Tuning a nanobody against a bacterial DUF3253 protein

A methionine at the very start of the target's chain marks this binding site, offering a flexible, nonpolar side chain beside an alanine-rich helical face. The target is a bacterial DUF3253 domain-containing protein, and the binder is a 123-residue nanobody. Every structure and binding effect here is computed rather than measured.

Target sequence: MSDAAIREAILAAAVARGADKSLCPSEVARALAPEDWRPLMGRVRREAIALAREGRIEVLRKGRPVDPGAEIRGVIRLRIRP

Starting nanobody: QVQLVESGGGLVQAGGSLRLSCAASESLSSILFMGWFRQAPGPEREFVATISISDGSTYYRNSVKGRFTISRDNAKNTVYLQMNNMKPEDTAVYYCAARGRTAANNNLFFAYWGQGTQVTVSS

The two are predicted to dock like this:
Amino acid sequence: MSDAAIREAILAAAVARGADKSLCPSEVARALAPEDWRPLMGRVRREAIALAREGRIEVLRKGRPVDPGAEIRGVIRLRIRP
Amino acid sequence: QVQLVESGGGLVQAGGSLRLSCAASESLSSILFMGWFRQAPGPEREFVATISISDGSTYYRNSVKGRFTISRDNAKNTVYLQMNNMKPEDTAVYYCAARGRTAANNNLFFAYWGQGTQVTVSS
């Protein structure tokens, strides 16, 4: 599975969740590979942050949008930008 | 809405090969991902393979790697599952599924499903 395909899956999942809610990156990985999703987690996180730097989605920590250009540590959630 | 129709199922001896087809009612350009799932006698449908329609990259269940190949033919709006070296445990109803570009009315990633085709592997 390519990085481009992972980015498409992130966007599709975020759009489906809607701008009023967020999703866990693991939801994207599990959709792509239900039995073997854990190896995808690092790549999903990286591509999600890249999408946020492009203005396509938001990265959230503890319910709040964070600067995607800064170092982001810890658990994140994702949300489509309106 | 995308409609999906599977074909190519049947009876095959262990070690044999079978090719499944999944025809989409719309151009594949309107689809982001397609996949194959299967349900044996029992409660759970399990993942088999996924393909990105835009670049053809694939992901496989570990137990089918090296035996099964998912592919696409955009001109025919069709995705295939080539199944080689088949085993009795591959016996199942095989379902084609799709993730479209347009959001579905539910939270499922794969929102469109075919009605299934039976594959039976005899020993």

Numbering runs sequentially along each chain, not by an antibody scheme. All mutations are in the binder, within its variable loops CDR1, CDR2 and CDR3. Each mutant is built from and compared with the parent sequence, meaning the best design so far, and its mutations carry forward only if it becomes the new parent.

How do p.Asp55Tyr, p.Thr58Gly and p.Tyr59Arg, all in CDR2, affect affinity for the target?

Result: Predicted affinity decreases sharply, and no reliable pose emerges. In the parent sequence, Asp55 hydrogen-bonds to target Ser2, the Thr58 backbone pairs with that of target Met1, and Tyr59 rests on target Met1 and Ala33 while bonding to Asp36. Arginine could complement that aspartate, but may replace the ring's packing poorly.

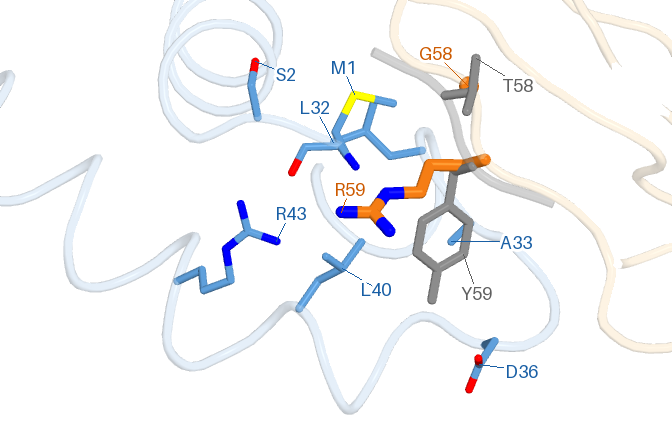
Mutations p.Tyr59Arg and p.Thr58Gly are laid onto the parent pose, with old side chains gray, new ones orange, and target residues including Met1, Ala33 and Asp36 blue. Dashes in these pictures mark polar contacts in a single prediction; the description keeps to bonds found in a majority of the models.

Would you rate p.Phe33Trp, p.Asp55Tyr and p.Arg101Lys together as positive, negative or null for affinity?

Result: Strongly negative, by prediction, with no dependable pose. Phe33 in CDR1 sits against target Met1, Ala5, Glu8, Ala9 and Leu32, a mostly nonpolar patch where tryptophan may be too large. The Asp55 carboxylate also goes, while Arg101 in CDR3 only grazes target Glu8.

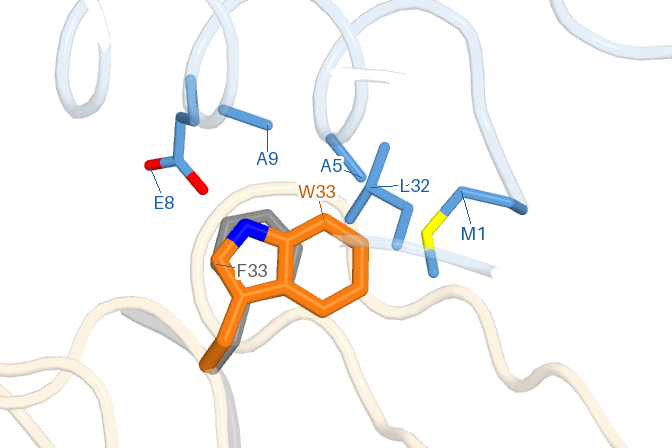
The parent pose carries p.Phe33Trp beside target Met1, Ala5, Ala9 and Leu32.

Do p.Ser52Gly, p.Asp55Asn and p.Thr58Ser reduce the binder's affinity?

Result: Yes, modelled affinity falls steeply, and the binder's placement becomes uncertain. Ser52 in CDR2 only brushes target Ala5 and Glu8, and the other replacements could in principle keep their hydrogen bonds. The contacts do not explain so large a loss.

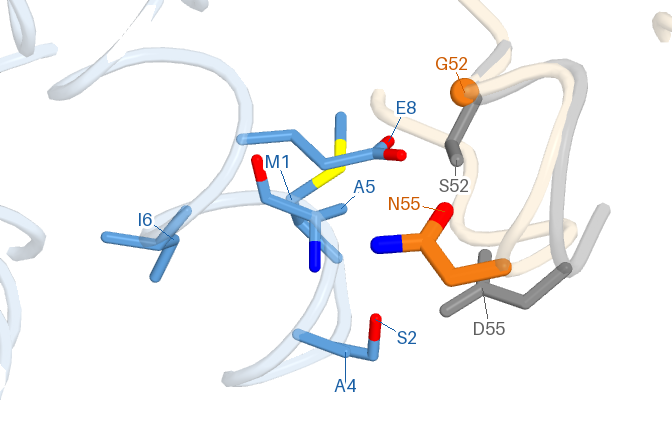
Mutations p.Asp55Asn and p.Ser52Gly appear on the parent pose near target Ser2, Ala5 and Glu8.

If you tried p.Ser52Asn, p.Thr58Lys and p.Ala103Val, what outcome would you anticipate?

Result: A large predicted decline, without a trustworthy pose. Each side chain grows, at position 52 beside target Ala5, at 58 near target Met1, and at 103, where CDR3 meets target Ala16. Crowding is plausible, though no single mutation can be blamed.

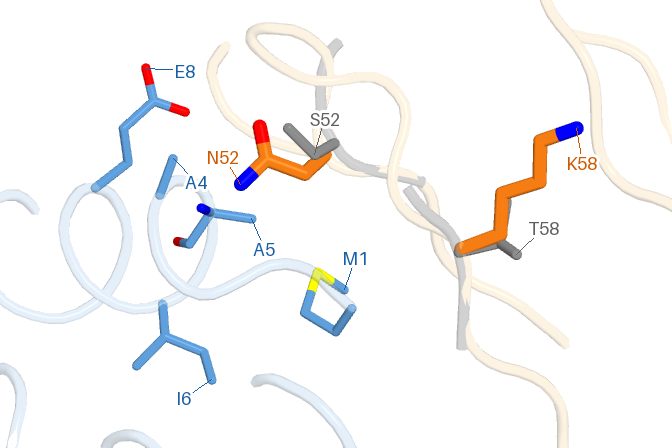
Target Met1, Ala5 and Glu8 are drawn with p.Ser52Asn and p.Thr58Lys on the parent pose.

True or false: a mutant with p.Asp55Glu, p.Tyr59His and p.Asn107Asp would outperform the parent sequence?

Result: False, it is predicted to underperform badly. Glu55 lies against target Ala4 and Ala5 instead of bonding to Ser2. His59 keeps target Ala33 but loses Met1 and Asp36, probably for lack of tyrosine's reach. In CDR3, Asp107 gives up a light touch on target Arg17. A new hydrogen bond from binder Ser52 to target Glu8 does not appear to compensate.

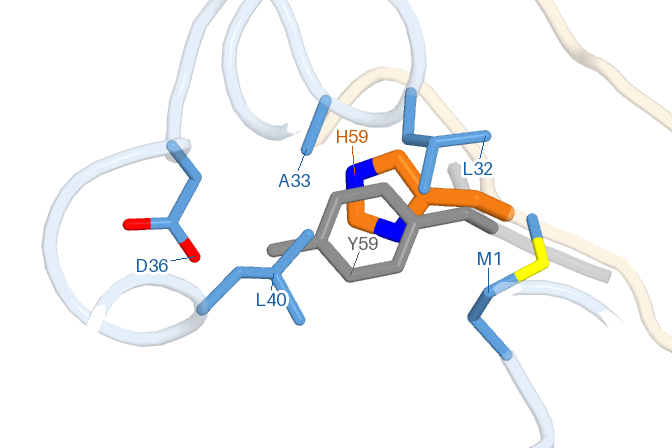
Mutation p.Tyr59His is shown with target Met1, Ala33 and Asp36.

What effect do p.Ser54Lys, p.Arg99Thr and p.Ala111Val have on affinity?

Result: Computed affinity decreases. Ser54 in CDR2 hydrogen-bonds to target Glu8, whereas lysine hardly meets it despite the opposite charge. In CDR3, Thr99 loses arginine's packing and hydrogen bond at target Ala12, and position 111 has no stable contact either way. Added contacts with target Leu32, Ala33 and Pro34 seem insufficient to offset the losses.

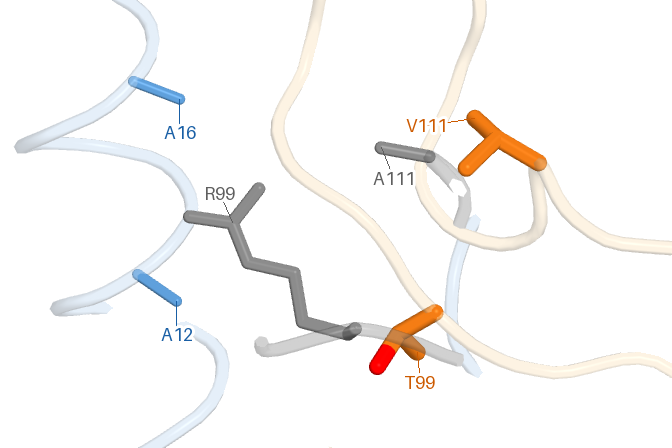
Mutations p.Arg99Thr and p.Ala111Val are shown with target Ala12 and Ala16.

Is the combination of p.Leu32Glu, p.Arg99Asn and p.Phe109Tyr positive, negative or null?

Result: Most likely very negative for predicted affinity, and the pose changes. Binder Leu32 in CDR1 leans on target Glu8, which may repel a glutamate; Glu32 instead skims target Lys21. Asn99 loses target Ala12. In CDR3, Tyr109 keeps target Ala31 but trades Ala9 for Ala13 and Glu27, bonding to the latter through its own backbone.

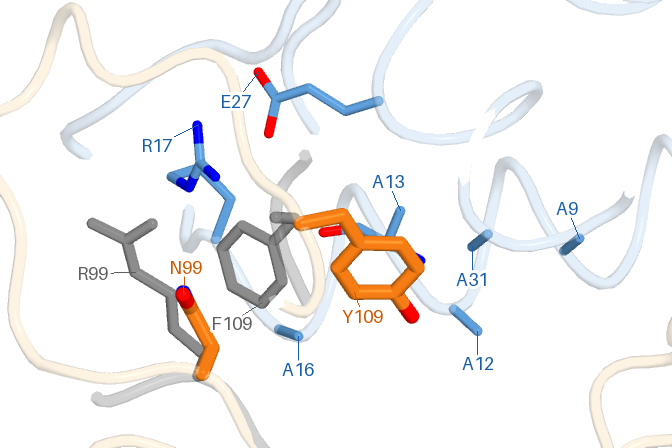
With the parent laid onto the new pose, p.Phe109Tyr and p.Arg99Asn appear near target Ala12, Ala13, Glu27 and Ala31.

Is affinity reduced by p.Leu32Asn, p.Thr50Ser and p.Ser57Tyr?

Result: Yes, it is predicted to drop greatly, with no settled pose. Ser57 in CDR2 nestles against target Met1 and hydrogen-bonds to the backbone and side chain of target Ser2, an arrangement tyrosine probably cannot fit. Asn32 also removes a nonpolar partner of target Glu8, while the replaced Thr50 has only faint contacts.

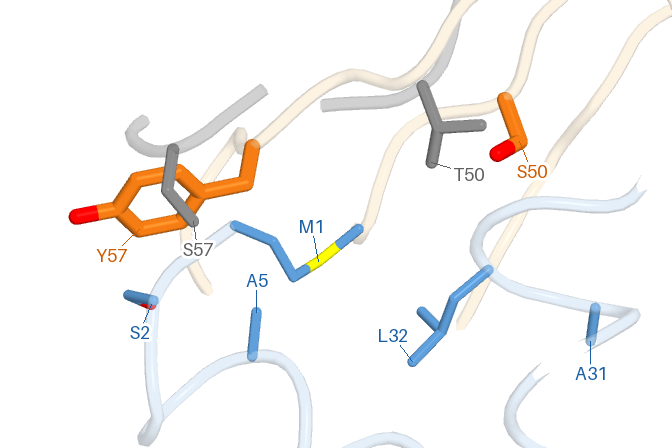
Mutations p.Ser57Tyr and p.Thr50Ser are drawn beside target Met1, Ser2 and Leu32.

What would you anticipate for binding after p.Phe33Pro, p.Asp55His and p.Asn107Ala?

Result: A steep computed decline, and the pose is unresolved. Proline removes the ring covering the target's nonpolar patch and may distort CDR1. The bond from Asp55 to target Ser2 and the glancing contact of Asn107 with target Arg17 are also at risk.

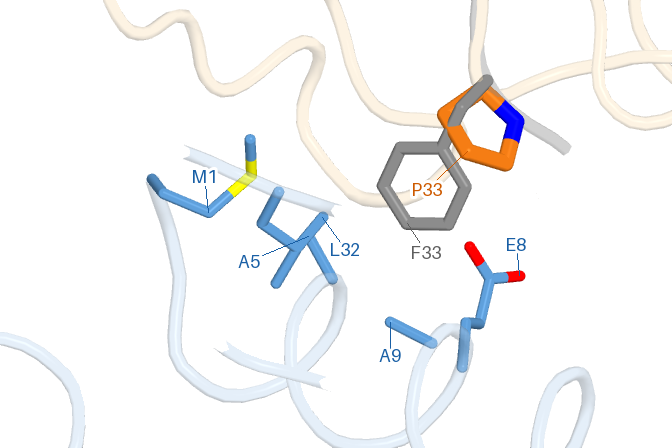
Mutation p.Phe33Pro is placed on the parent pose among target Met1, Ala5, Ala9 and Leu32.

True or false: p.Ser52Ala, p.Phe109Leu and p.Phe110Lys together would outperform the parent sequence?

Result: True, this mutant is predicted to bind better and becomes the parent sequence. Leu109 packs against target Ala13, whereas phenylalanine meets Ala9 and Ala31. Ala52 touches the target only lightly, and Lys110 in CDR3 has no lasting contact. Binder Arg99 leaves target Ala12, but framework Phe37 gains target Pro34, and framework Phe47 gains target Ala33 and Asp36. Closer seating against that target loop may explain the gain, though no mutation earns the credit alone.

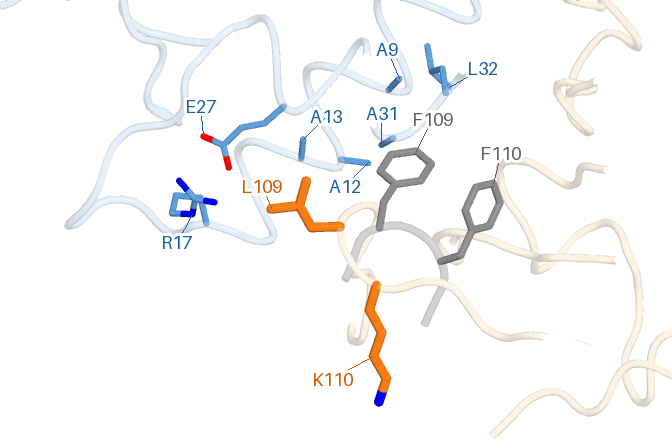
Mutations p.Phe109Leu and p.Phe110Lys appear with target Ala9, Ala13 and Ala31.

How would you evaluate the effect of p.Phe33Arg, p.Tyr59Trp and p.Leu108Ile on affinity?

Result: Modelled affinity decreases greatly, leaving no reliable pose. Arg33 would put charge on the nonpolar patch, and Trp59 lacks the hydroxyl that probably bonds to the target's Asp36 backbone. Ile108 reshapes a CDR3 side chain that spans target Ala9, Ala12, Ala13 and Ala31. Any of these could contribute.

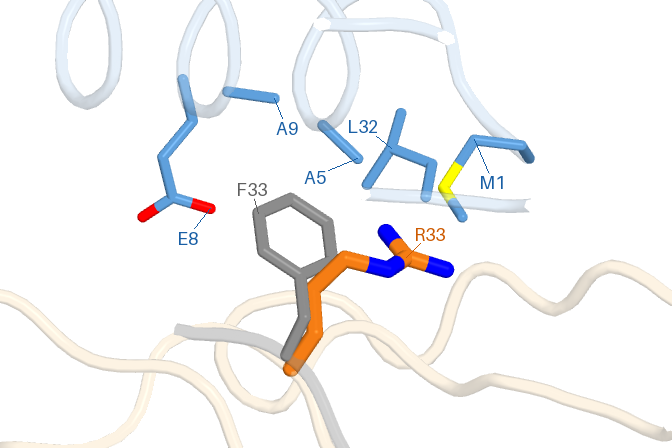
The parent pose carries p.Phe33Arg near target Met1, Ala5, Glu8 and Leu32.

How do p.Leu32Tyr, p.Phe33Ser and p.Ser54Trp rate: positive, negative or null?

Result: Heavily negative in the prediction, with placement uncertain. Serine is probably too small and polar to stand in for Phe33. Meanwhile, bulky rings replace binder Leu32 and Ser54, which hold target Glu8 by packing and hydrogen bonding respectively.

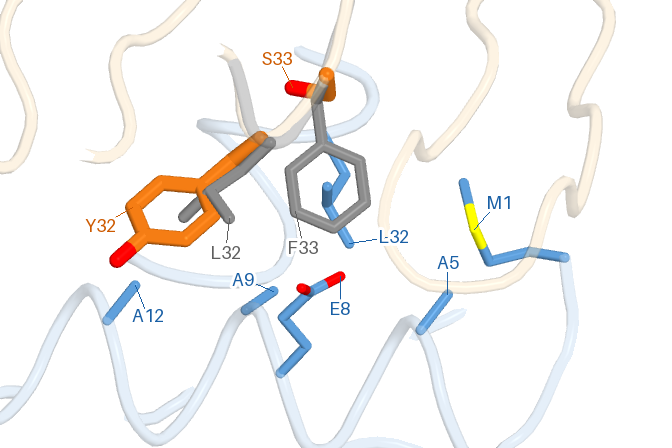
Mutations p.Phe33Ser and p.Leu32Tyr are laid onto the parent pose by target Ala5, Glu8 and Ala9.

Do p.Ser57Ala, p.Leu108Ile and p.Leu109Val lower affinity?

Result: Yes, expected affinity is far lower, and no convincing pose forms. Ala57 lacks the hydroxyl that serine offers target Ser2. Isoleucine and valine remain nonpolar but branch closer to the backbone than leucine, which may spoil the fit around target Ala13.

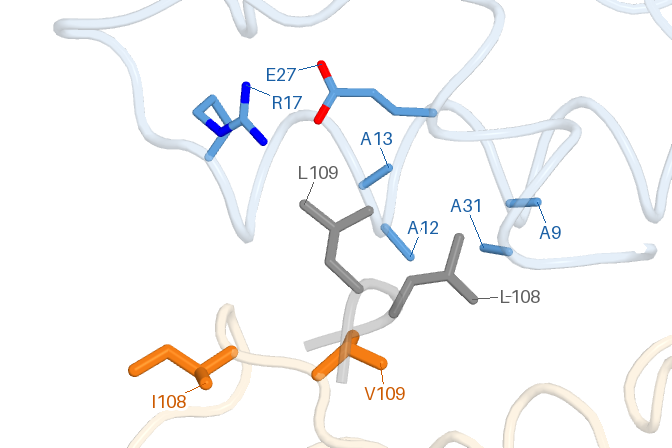
Target Ala9, Ala13 and Ala31 accompany p.Leu109Val and p.Leu108Ile on the parent pose.

If you introduced p.Ser57Lys, p.Leu108Ile and p.Leu109Gln, what would you expect?

Result: A severe decline in predicted binding, with no dependable pose. A long, charged lysine replaces the compact serine at the target's N-terminus. Isoleucine again reshapes position 108, and Gln109 puts a polar amide where leucine meets target Ala13, whose methyl group offers no hydrogen bond.

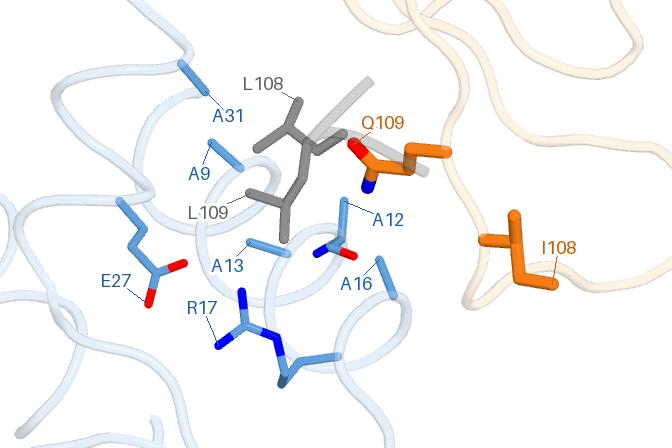
Mutations p.Leu108Ile and p.Leu109Gln sit on the parent pose near target Ala9, Ala13 and Ala31.

True or false: the mutant carrying p.Phe33Val, p.Ser57Thr and p.Leu109Lys would beat the parent sequence?

Result: False, its computed binding is far weaker and its pose doubtful. Valine offers the target's nonpolar patch less surface than Phe33. Thr57 keeps a hydroxyl, but its extra methyl may crowd target Met1 and Ser2, and Lys109 would bring charge toward target Ala13.

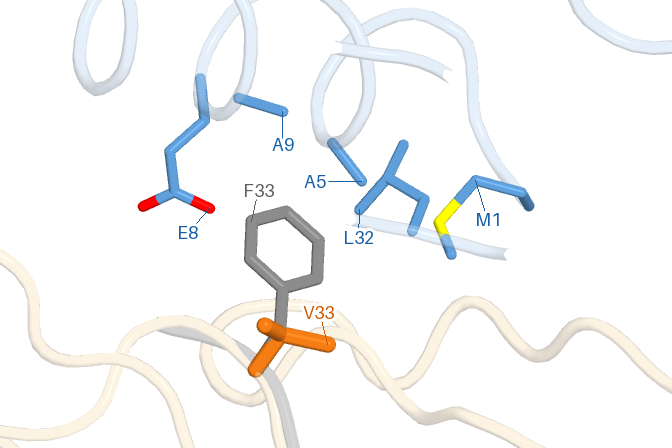
Mutation p.Phe33Val is set on the parent pose with target Met1, Ala5, Ala9 and Leu32.

How does affinity respond to p.Ala52Ser, p.Arg99Ile and p.Lys110Tyr?

Result: Predicted affinity increases, making this the parent sequence. Unlike lysine, Tyr110 lies against target Leu32 and hydrogen-bonds to its backbone. Ile99 surrenders arginine's packing and bond at target Ala31 for a light touch, and the restored Ser52 only grazes the target. Elsewhere, binder Arg101 forms a salt bridge with target Glu8, Asn107 bonds to target Arg17, and Tyr59 packs against target Asp36. Together these gains may outweigh the losses, which include CDR3 packing at target Ala12 and Ala16.

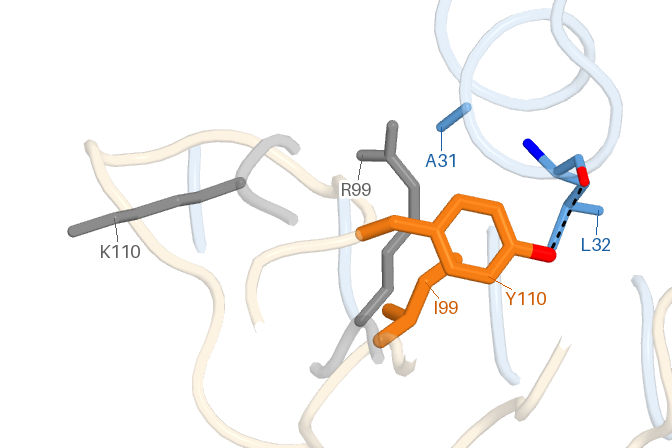
Mutations p.Arg99Ile and p.Lys110Tyr are shown beside target Ala31 and Leu32.

Would you call p.Phe33Leu, p.Ile99Thr and p.Asn106Gly positive, negative or null?

Result: Sharply negative for modelled affinity, with a shifted pose. Leu33 keeps target Ala9 but loses Met1, Ala5 and Leu32, and the binder's framework loses contacts with target Ala33, Pro34 and Glu35. New contacts, including a salt bridge from binder Arg61 to target Glu35, do not rescue it. Positions 99 and 106 in CDR3 touch little before or after, so the missing ring is the likeliest cause.

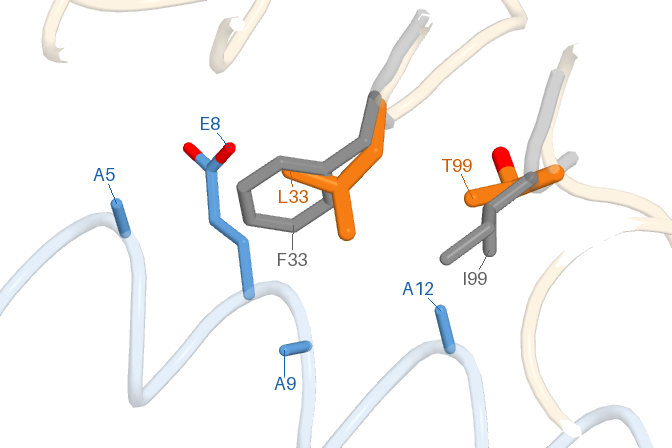
The parent is laid onto the new pose to show p.Phe33Leu and p.Ile99Thr with target Ala5, Ala9 and Ala12.

Does combining p.Thr58Ala, p.Asn106Gly and p.Tyr110Phe reduce affinity?

Result: No, computed affinity increases, and this mutant becomes the parent sequence. Ala58 keeps the backbone pairing with target Met1. The Gly106 backbone bonds to target Arg17, which asparagine only brushes, perhaps because glycine lets the loop bend. The previous mutant also has Gly106, so it is no guarantee of a gain. Phe110 loses tyrosine's hold on target Leu32, but binder Thr50 now bonds to that backbone and packs against target Met1. A salt bridge from binder Arg61 to target Asp36 disappears.

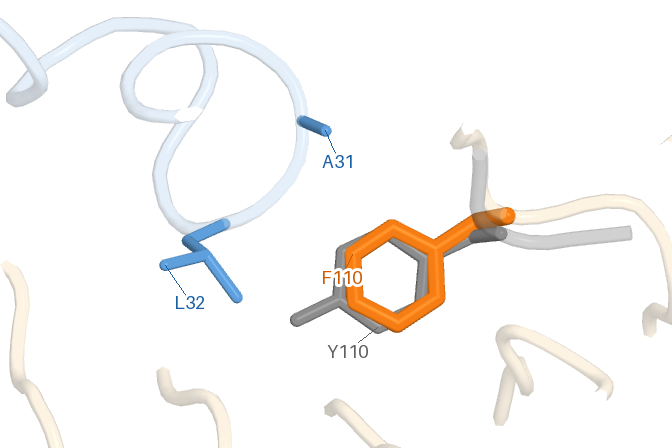
Mutation p.Tyr110Phe is drawn with target Ala31 and Leu32.

What outcome would you anticipate from p.Ser52Met, p.Ala58Ile and p.Leu108Gln?

Result: A large decline is predicted, with no clear pose. Leu108 covers target Ala9, Ala13 and Ala31, methyl groups that probably suit glutamine poorly. The larger Met52 and Ile58 might also crowd CDR2 near target Met1.

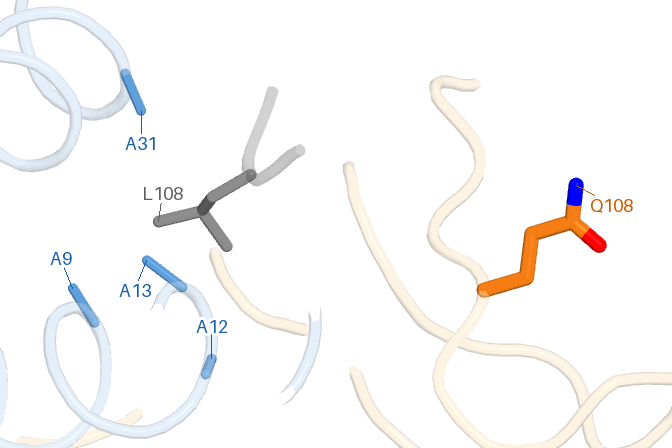
Mutation p.Leu108Gln appears on the parent pose facing target Ala9, Ala12, Ala13 and Ala31.

The best design overall is the mutant that adds p.Thr58Ala, p.Asn106Gly and p.Tyr110Phe. It is predicted to bind far better than the start, with a confidently modelled interface. Because positions 52 and 110 revert, its net mutations are p.Thr58Ala, p.Arg99Ile, p.Asn106Gly and p.Phe109Leu.

Final nanobody: QVQLVESGGGLVQAGGSLRLSCAASESLSSILFMGWFRQAPGPEREFVATISISDGSAYYRNSVKGRFTISRDNAKNTVYLQMNNMKPEDTAVYYCAAIGRTAANGNLLFAYWGQGTQVTVSS

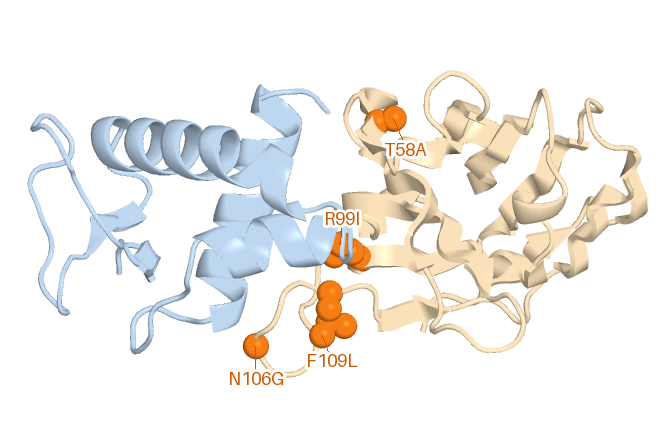
The whole final complex shows the target in pale blue, the binder in pale orange, and side chains that differ from the start as orange spheres.

Since the mutations come in groups, this target's preferences are inferences. The predictions favor well-shaped nonpolar side chains over its helices: Phe33 on target Met1, Ala5, Ala9 and Leu32, Leu108 across the target's alanines with Leu109 alongside, and small Ala103 against target Ala16. Framework Phe37 and Phe47 cover target Pro34.

Around that core, they favor precise hydrogen bonds: Ser54 to target Glu8, which binder Leu32 also flanks; Asp55 and Ser57 to target Ser2; Thr50 and Tyr59 to the target backbone at Leu32 and Asp36; and Gly106 and Asn107 to target Arg17. Position 58 binds through its backbone, so alanine suffices. The predictions argue against replacing Phe33, Asp55, Ser57, Tyr59 or Leu108, even with close relatives, against adding bulk to CDR2 near the target's N-terminus, and against pointing polar or charged side chains at its alanine-rich face.